# Reshaping a minibinder against a RimI-like acetylase

The target is a ribosomal protein S18 acetylase RimI-like enzyme from Ectothiorhodospiraceae.

Target sequence: MRQGTSDDYFDWRPATTDDIPVVRRVAAETWWQCYRGMISDGQIRYMLDWMYAPELLRRELQGLVNWLLLVRRVDRAVAGFAAWAPHDGAAARLHKLYVHPDHQRRGGAMLLLEAVTRQVTHAGHSALTLTVNRSNDEALAFYRRAGFVCQGQQCKEIGGGFVMDDYVMALSLEQAAGPATDRKSG

Starting binder sequence: MKISFTYEGYSDFSASYDEDKNLLTVKLNGKTISLKFKKGVSLDAVKKLVQNLFDFYLYQKKLEE

In silico complex, binder last:
């Protein structure tokens, strides 16, 4: 039975400032795996030091950015992370959803996304949005299975040479809190 | 050939990839970053890096609020 198999291997928890070193380690391992040989080693180090600076992560964790860690049940090792923040009034935006390559294909990404969705719903947001490159068929399929839909026929077309086409995808959420929830009768 | 990356509603983020020079230039929140890609790197790899930088820009923008 495939139902609940990700729950057998993974759990999740909110990140705290104590988790900054492990977030930086997972990010570094992912960046080196993805970009080694494409840009210089010095550029990779610069980007990691800038994007995942401990002070920056501390400010994010103390502010509006919500980080979740995917952990292995067997040893509580961090296997991935997700991040979301309020975006545009009633909506929230998924900014990151990563599972370390060594831990992929075991349902961890879906477990993280479901956890994000619950947090976003609990916070009172009406939608969870994200942007994904149109050429990323695996990500598009993943988010469609999770119930996300493209927000338009063509998410963006802009002149001036070539323009990267991104899809804005959204998951509509029912309000989880408060007595004044808008539910359809039915 | 140059390829522009823009996101509607985010005028303080832009990126441009010069395929002839294999050079990605990104402007975000007044900072300019240049990344030199090795020859033969696919445009898809460049696009993924731009997406990662846009996600990072969104975090920085939220911190400024």
């Amino acid at each position: 039975m495939r139902q609940g198999t990700s729950d057998d291997y993974f759990d999740w928890r909110p990140a705290t400032t104590d988790d900054i070193p492990v977030v930086r380690r997972v990010a570094a391992e992912t960046w080196w795996q993805c970009y080694r040989g494409m840009i210089s080693d010095g550029q990779i180090r610069y980007m990691l030091d800038w994007m995942y600076a401990p002070e920056l992560l501390r400010r994010e964790l103390q502010g509006l950015v919500n980080w979740l860690l995917l952990v292995r049940r067997v040893d509580r090792a961090v296997a991935g992370f997700a991040a979301w923040a309020p975006h545009d009034g009633a909506a929230a935006r998924l900014h990151k959803l990563y599972v370390h390559p060594d831990h992929q294909r075991r349902g961890g990404a879906m477990l993280l996304l479901e956890a994000v969705t619950r947090q976003v719903t609990h916070a009172g947001h009406s939608a969870l949005t994200l942007t994904v490159n149109r050429s990323n068929d695996e990500a598009l399929a993943f988010y469609r299975r999770a119930g996300f839909v493209c927000q338009g026929q063509q998410c963006k077309e802009i002149g001036g040479g070539f323009v990267m086409d991104d899809y804005v995808m959204a998951l509509s959420l029912e309000q989880a809190a408060g007595p004044a929830t808008d539910r359809k009768s039915g | 050939m140059k390829i522009s990356f823009t996101y509607e509603g985010y005028s303080d983020f832009s990126a441009s990839y010069d395929e002839d020079k294999n050079l990605l230039t990104v402007k975000l929140n007044g900072k300019t970053i240049s990344l030199k890609f090795k020859k033969g790197v696919s445009l898809d790899a460049v696009k993924k890096l731009v997406q990662n930088l846009f996600d990072f820009y969104l975090y920085q923008k939220k911190l400024e609020e």

The structures and binding effects described here may be plausible, but all are computed and none is measured.

## V41L and K62T

According to the model, V41L with K62T likely weakens binding severely. In the starting binder, loop residue Val41 rests against the target's Met38, and Lys62 in the helix hydrogen bonds to the backbone of the target's Pro86. Threonine is probably too short to make that bond, but the mutant cannot be placed reliably on the target, so there are no new contacts to inspect. The starting design stays.

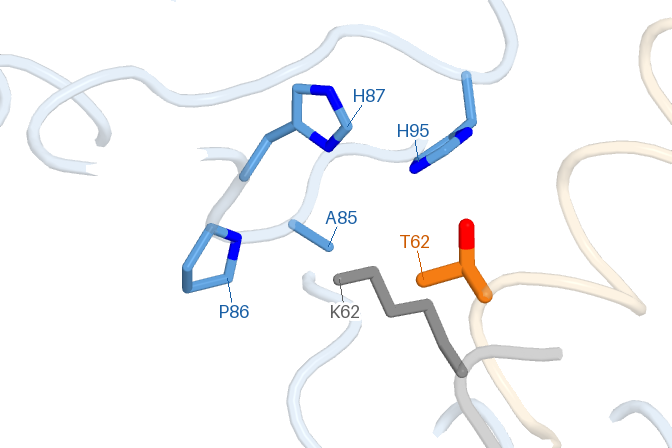
K62T near the target's Pro86 and His87, with the old side chain in gray, the new one in orange and target residues in blue. In every panel, a dashed line is a polar contact in that particular model; the text follows the consensus of the predictions, so the two can differ.

## F37L and V50T

With F37L and V50T built in, the target is predicted to find the binder a looser partner. On the binder's fourth strand, Phe37 lies against the target's Ile39; leucine keeps that contact and adds Met38. Helix residue Val50 has no consistent contact, and threonine only grazes the target's Met164. Elsewhere, the binder's Tyr7 loses its hydrogen bond to the target's Asp166. That loss may matter, as may putting a polar group at a position that could support the binder's core. Neither substitution is kept.

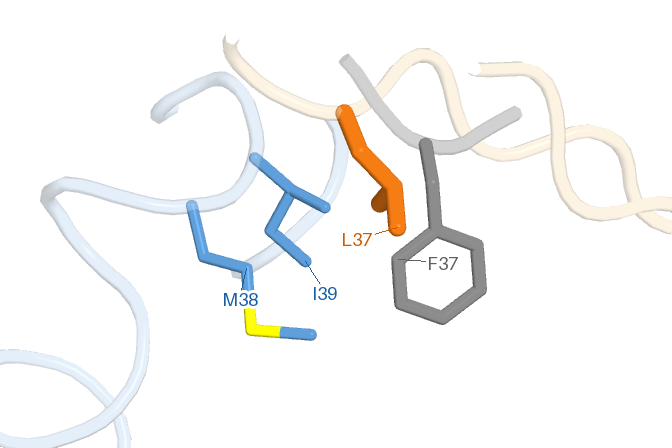
F37L beside the target's Met38 and Ile39.

## L49M and Q51L

Checked in silico, L49M with Q51L looks like an upgrade. Both sit in the binder's helix. Met49 lies against the target's Trp31 and Tyr35, as leucine did. The clearer change is at 51, where glutamine only brushed the target's Thr131 and Asp166, and leucine settles onto Thr131 and Val132. The binder's Asp55 also gains a salt bridge to the target's Arg93, although its Lys31 loses a hydrogen bond. Better nonpolar burial is a reasonable explanation, and the pair goes forward in the best design so far.

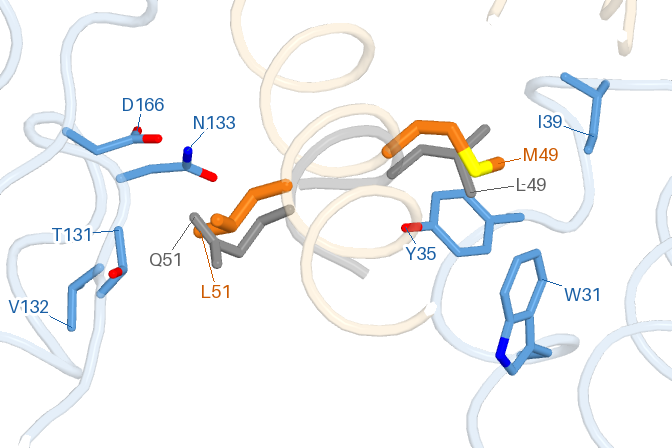
L49M and Q51L with the target's Trp31, Tyr35, Thr131 and Val132.

## K48R and F56I

The predicted effect of K48R and F56I on binding is strongly unfavorable. Helix position 48 is marginal to the interface as either lysine or arginine. Phe56, further along, spans the target's Trp50, Met51 and Leu56, and the shorter, branched isoleucine no longer reaches Leu56. The binder's Leu58 also comes away from the target's Arg93 and His95. I suspect an underfilled hydrophobic patch, though arginine's share is untested. The mutant is dropped.

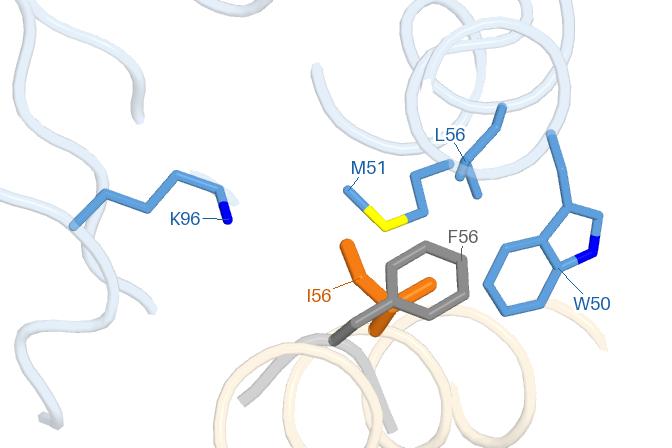
F56I facing the target's Trp50, Met51 and Leu56.

## L51F and F56L

The model suggests that L51F with F56L greatly diminishes binding. Phenylalanine at 51 gives up leucine's packing on the target's Thr131 and Val132 and merely skims Asp166, as though the ring does not fit. Leucine at 56, like isoleucine, falls short of the target's Leu56. The binder's Tyr7 also loses its bond to Asp166. Both helix positions remain hydrophobic, which points to shape as the problem. The best design so far is unchanged.

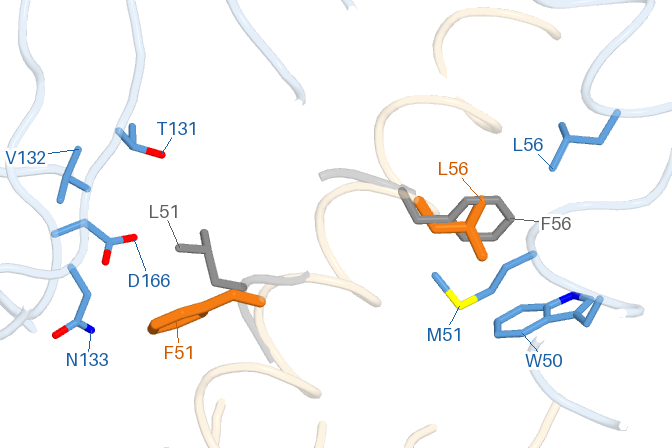
L51F and F56L with the target's Thr131, Val132, Trp50, Met51 and Leu56.

## N52E and K62L

Engineering in N52E and K62L is expected to give the target a tighter partner. In the binder's helix, Asn52 makes only glancing contacts. The longer glutamate lies against the target's Trp31 and hydrogen bonds to it, a natural match between a carboxylate and an indole NH. Position 62 stays peripheral, with lysine skimming the target's Leu64, Pro86 and His87 and leucine skimming Val65, Ala85 and Pro86. The contacts point toward Glu52 without isolating it, and both substitutions are kept.

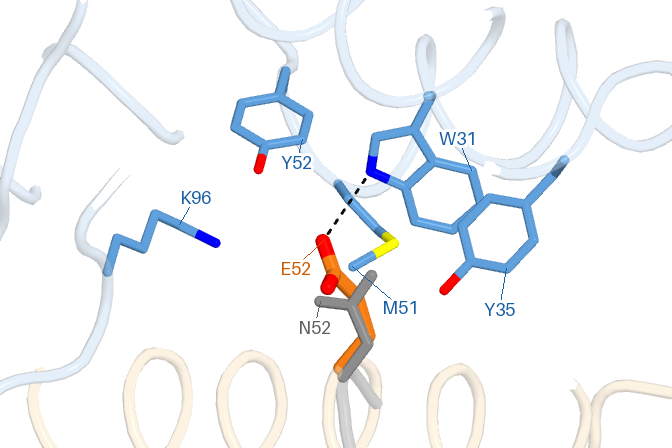
N52E beside the target's Trp31, Tyr35 and Lys96.

## I33Y and M49W

In silico, I33Y with M49W looks like a major downgrade. Tyr33, on the fourth strand, keeps isoleucine's contact with the target's Trp50 and adds Tyr46. Trp49 keeps the target's Trp31 and Tyr35 and adds Ile39 and Met47. However, the binder's Leu35 leaves the target's Gln43, and its Asp44 loses a hydrogen bond to Ser135. The larger rings may be wedging the surrounding surfaces apart even as they touch more residues. Neither is retained.

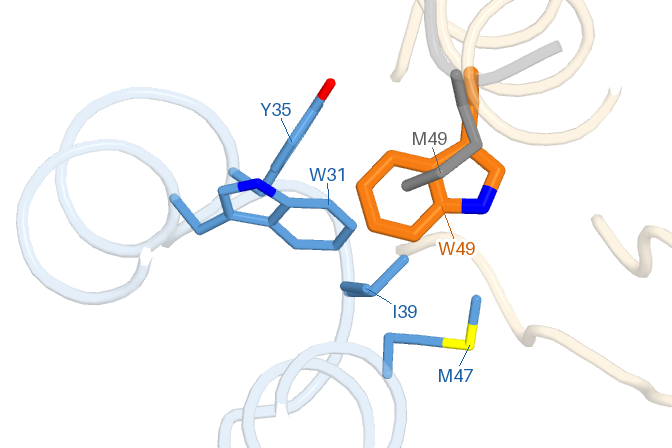
M49W among the target's Trp31, Tyr35, Ile39 and Met47.

## K38Y and D55E

For K38Y and D55E, the computed effect on binding is favorable. The binder's loop residue 38 makes a backbone hydrogen bond to the target's Met38. Tyrosine preserves it and extends lysine's packing on Gly37 and Met38 to Ile39 and Ser40, plausibly because a flat ring covers this target loop better. In the helix, Glu55 keeps aspartate's salt bridge to the target's Arg93 and hydrogen bond to His95. The binder also gains a backbone hydrogen bond from Lys36 to the target's Gln43. This becomes the best design so far.

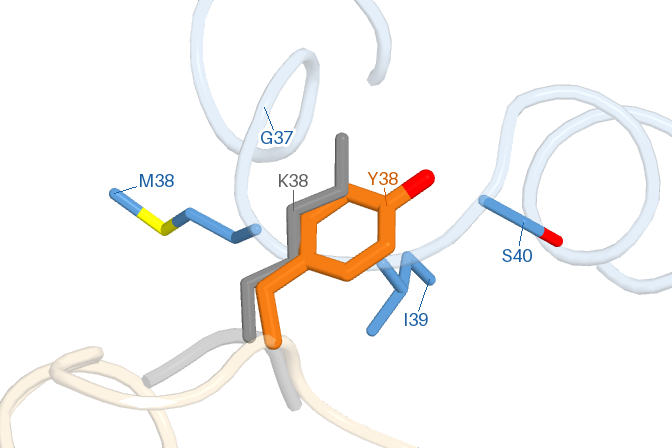
K38Y along the target's Gly37, Met38, Ile39 and Ser40.

## E8P and L53F

From what the model says, E8P with L53F likely leaves binding about the same. Loop position 8 goes from no stable contact to a light touch on the target's Met164. In the helix, Phe53 retains leucine's contacts with the target's Met47 and Met51 and adds Trp50. Meanwhile, the binder's Glu52 loses both its hydrogen bond to Trp31 and a salt bridge to the target's Lys96. The gains and losses may cancel, and the mutant is not adopted.

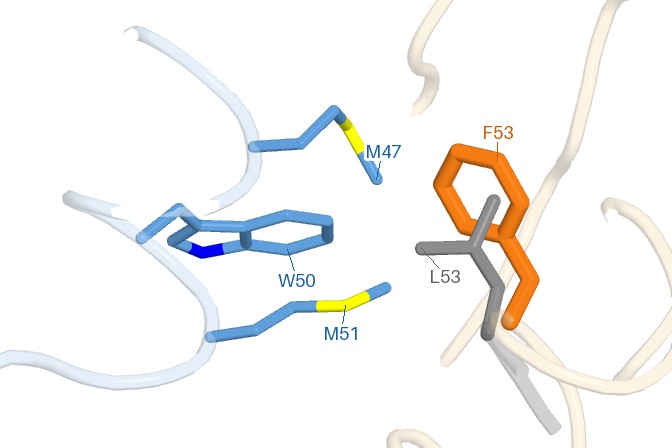
L53F against the target's Met47, Trp50 and Met51.

## L28R and E55M

Given L28R and E55M, the binder is predicted to hold the target more loosely. On the third strand, arginine lies against the target's Trp50 as leucine did. Methionine at 55 has roughly glutamate's reach but no charge, so the salt bridge to the target's Arg93 and the hydrogen bond to His95 give way to faint contacts. The binder's Glu52 also loses its bond to Trp31. The missing acid is the likeliest cause, and both substitutions are discarded.

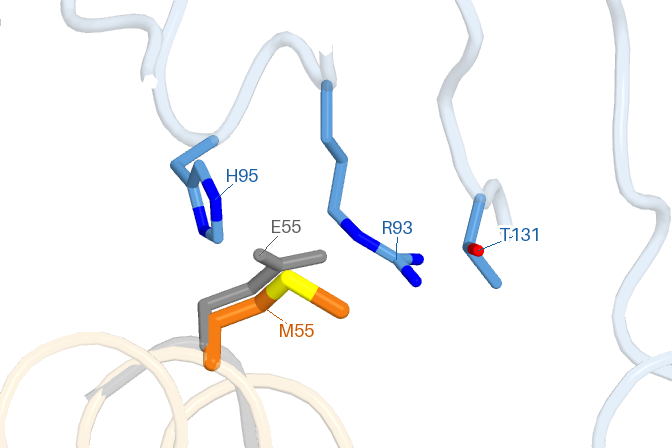
E55M near the target's Arg93, His95 and Thr131.

## E52Y and L53M

Tested computationally, E52Y with L53M looks like a step down. The binder's new tyrosine still hydrogen bonds to the target's Trp31, bonds to the target's own Tyr52 as well, and packs against Met51. It cannot, however, replace glutamate's salt bridge to Lys96. Next door, Met53 keeps the target's Met47 but trades Met51 for Trp50. Lost charge pairing or altered packing could be responsible, though the contacts do not settle it. Glu52 and Leu53 stay.

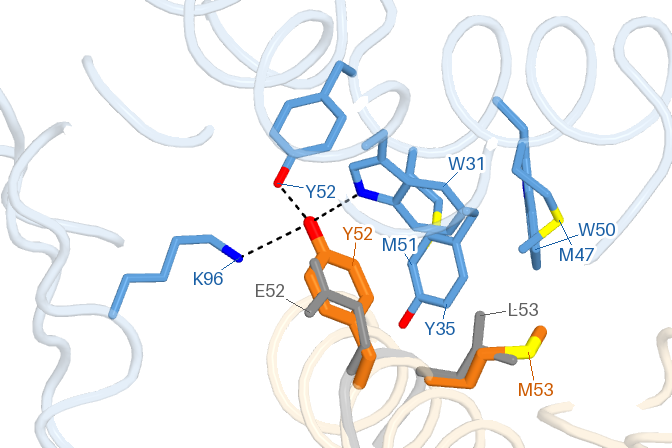
E52Y and L53M with the target's Trp31, Met47, Trp50, Met51, Tyr52 and Lys96.

## L35S and F37Y

L35S and F37Y have a strongly unfavorable predicted effect on binding. On the fourth strand, Leu35 normally packs against the target's Gln43 and Met47, and Phe37 against Met38 and Ile39. The mutant yields no dependable bound structure. Serine removes most of a hydrophobic side chain and tyrosine adds a hydroxyl at a greasy surface, so either could upset the interface or the binder's fold. The pair is set aside.

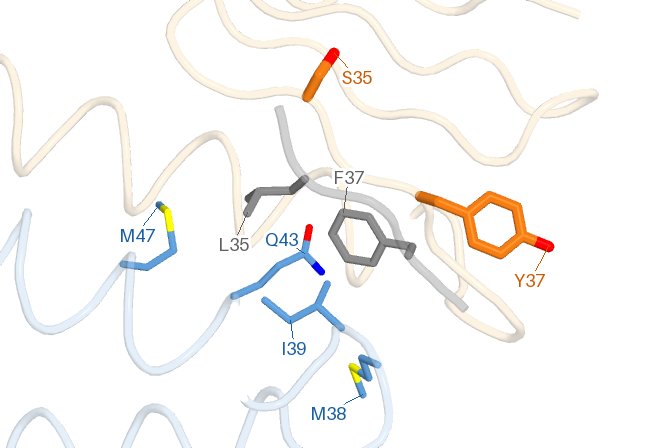
L35S and F37Y, laid onto the earlier design's pose, near the target's Met38, Ile39, Gln43 and Met47.

## Y38W and L51F

The model indicates that Y38W with L51F likely reduces binding. Trp38 preserves the backbone bond to the target's Met38 and most of tyrosine's packing, but loses Ser40. Phe51 again abandons the target's Thr131, and again the binder's Tyr7 loses its bond to Asp166. Seeing this with two different companion substitutions strengthens the inference that position 51 suits leucine better than a ring. Neither change goes forward.

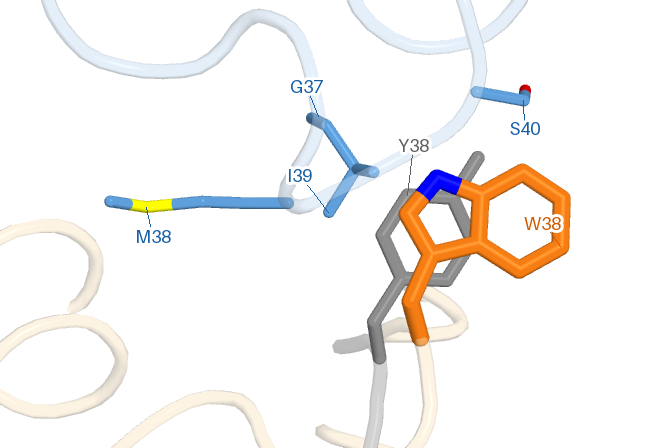
Y38W over the target's Gly37, Met38, Ile39 and Ser40.

## Y7V and I33M

If Y7V and I33M are introduced, the target is expected to find the binder a weaker partner. Valine in the binder's loop cannot make tyrosine's hydrogen bond to the target's Asp166 and only grazes Gln154. Met33 spreads from the target's Trp50 onto Tyr46 and Met47, while the binder's Leu51 slips off Thr131. The broader contact at 33 apparently does not make up for those losses, and the best design so far stands.

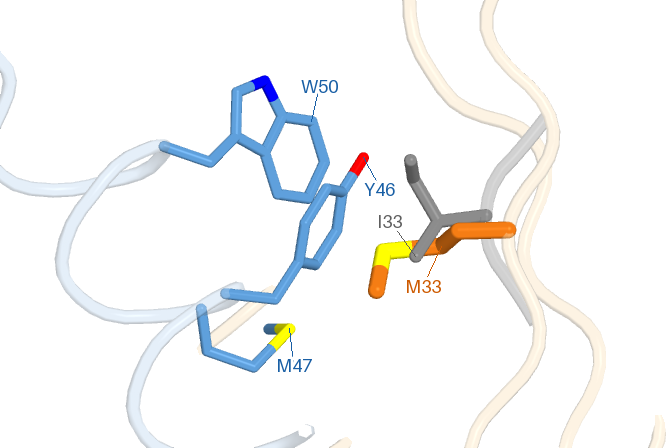
I33M against the target's Tyr46, Met47 and Trp50.

## E8F and F56L

Run in silico, E8F with F56L looks like a downgrade. Glu8 has no lasting contact, and Phe8 gains a hydrogen bond to the target's Gln154 through its backbone rather than its ring. Leucine at 56 once more holds the target's Trp50 and Met51 but misses Leu56, and the binder's Leu53 loses Met51. The recurring gap suggests that this patch needs phenylalanine's reach. The mutant is not kept.

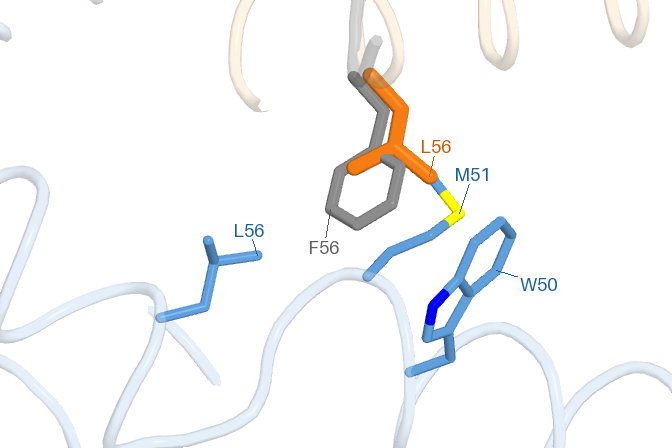
F56L facing the target's Trp50, Met51 and Leu56.

## S4Y and Y59I

The modelled effect of S4Y and Y59I on binding is favorable. On the first strand, Ser4 packs against the target's Ile158, whereas tyrosine only skims the loop from Ile158 to Phe162. In the helix, Ile59 keeps tyrosine's contacts with the target's Glu60 and His95 but gives up Val65 and Lys96, and the binder's Glu52 loses its salt bridge to Lys96. These changes do not explain the gain. Perhaps the smaller side chain lets the helix settle, since the binder's Leu53 now reaches the target's Trp50 and its Leu62 reaches Leu64. Both substitutions are kept.

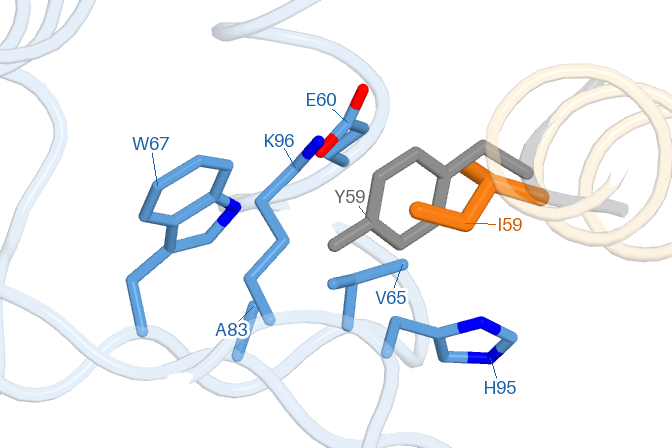
Y59I near the target's Glu60, Val65, His95 and Lys96.

## The resulting design

This last mutant is the best overall. It carries S4Y, K38Y, L49M, Q51L, N52E, D55E, Y59I and K62L, has a confidently modelled interface, and is predicted to bind far better than the starting design.

Final binder sequence: MKIYFTYEGYSDFSASYDEDKNLLTVKLNGKTISLKFYKGVSLDAVKKMVLELFEFYLIQKLLEE

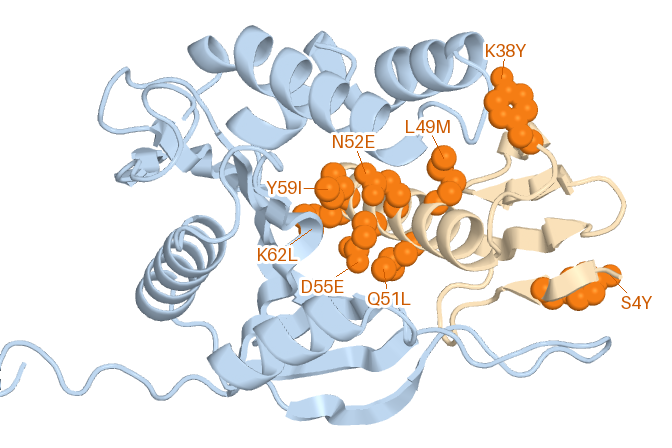
The final complex, with the target in pale blue, the binder in pale orange and the side chains that differ from the start as orange spheres.

## What this target wants

Because the substitutions came in pairs, preferences at single positions are inferences. The predictions favor a binder helix with well-fitted hydrophobic side chains: Met49 on the target's Trp31 and Tyr35, Leu51 on Thr131 and Val132, Leu53 on Met47, Trp50 and Met51, and Phe56 reaching across to Leu56. They favor an acid at binder position 55 for the target's Arg93 and His95, and glutamate at 52 for Trp31. The compact Ile59 appears sufficient against the target's Glu60 and His95.

Outside the helix, they favor the binder's nonpolar Leu28, Ile33, Leu35 and Phe37 covering the target from Trp50 to Met38, its Tyr38 lying along the loop around Met38, and its Tyr7 hydrogen bonding to Asp166.

The predictions argue against shrinking the binder's Phe56, neutralizing position 55, removing the Tyr7 side chain's hydrogen bond, making positions 35 and 37 more polar, or putting large rings at 33, 49 and 51. Extra contact at one position seems to help only when the rest of the interface stays seated.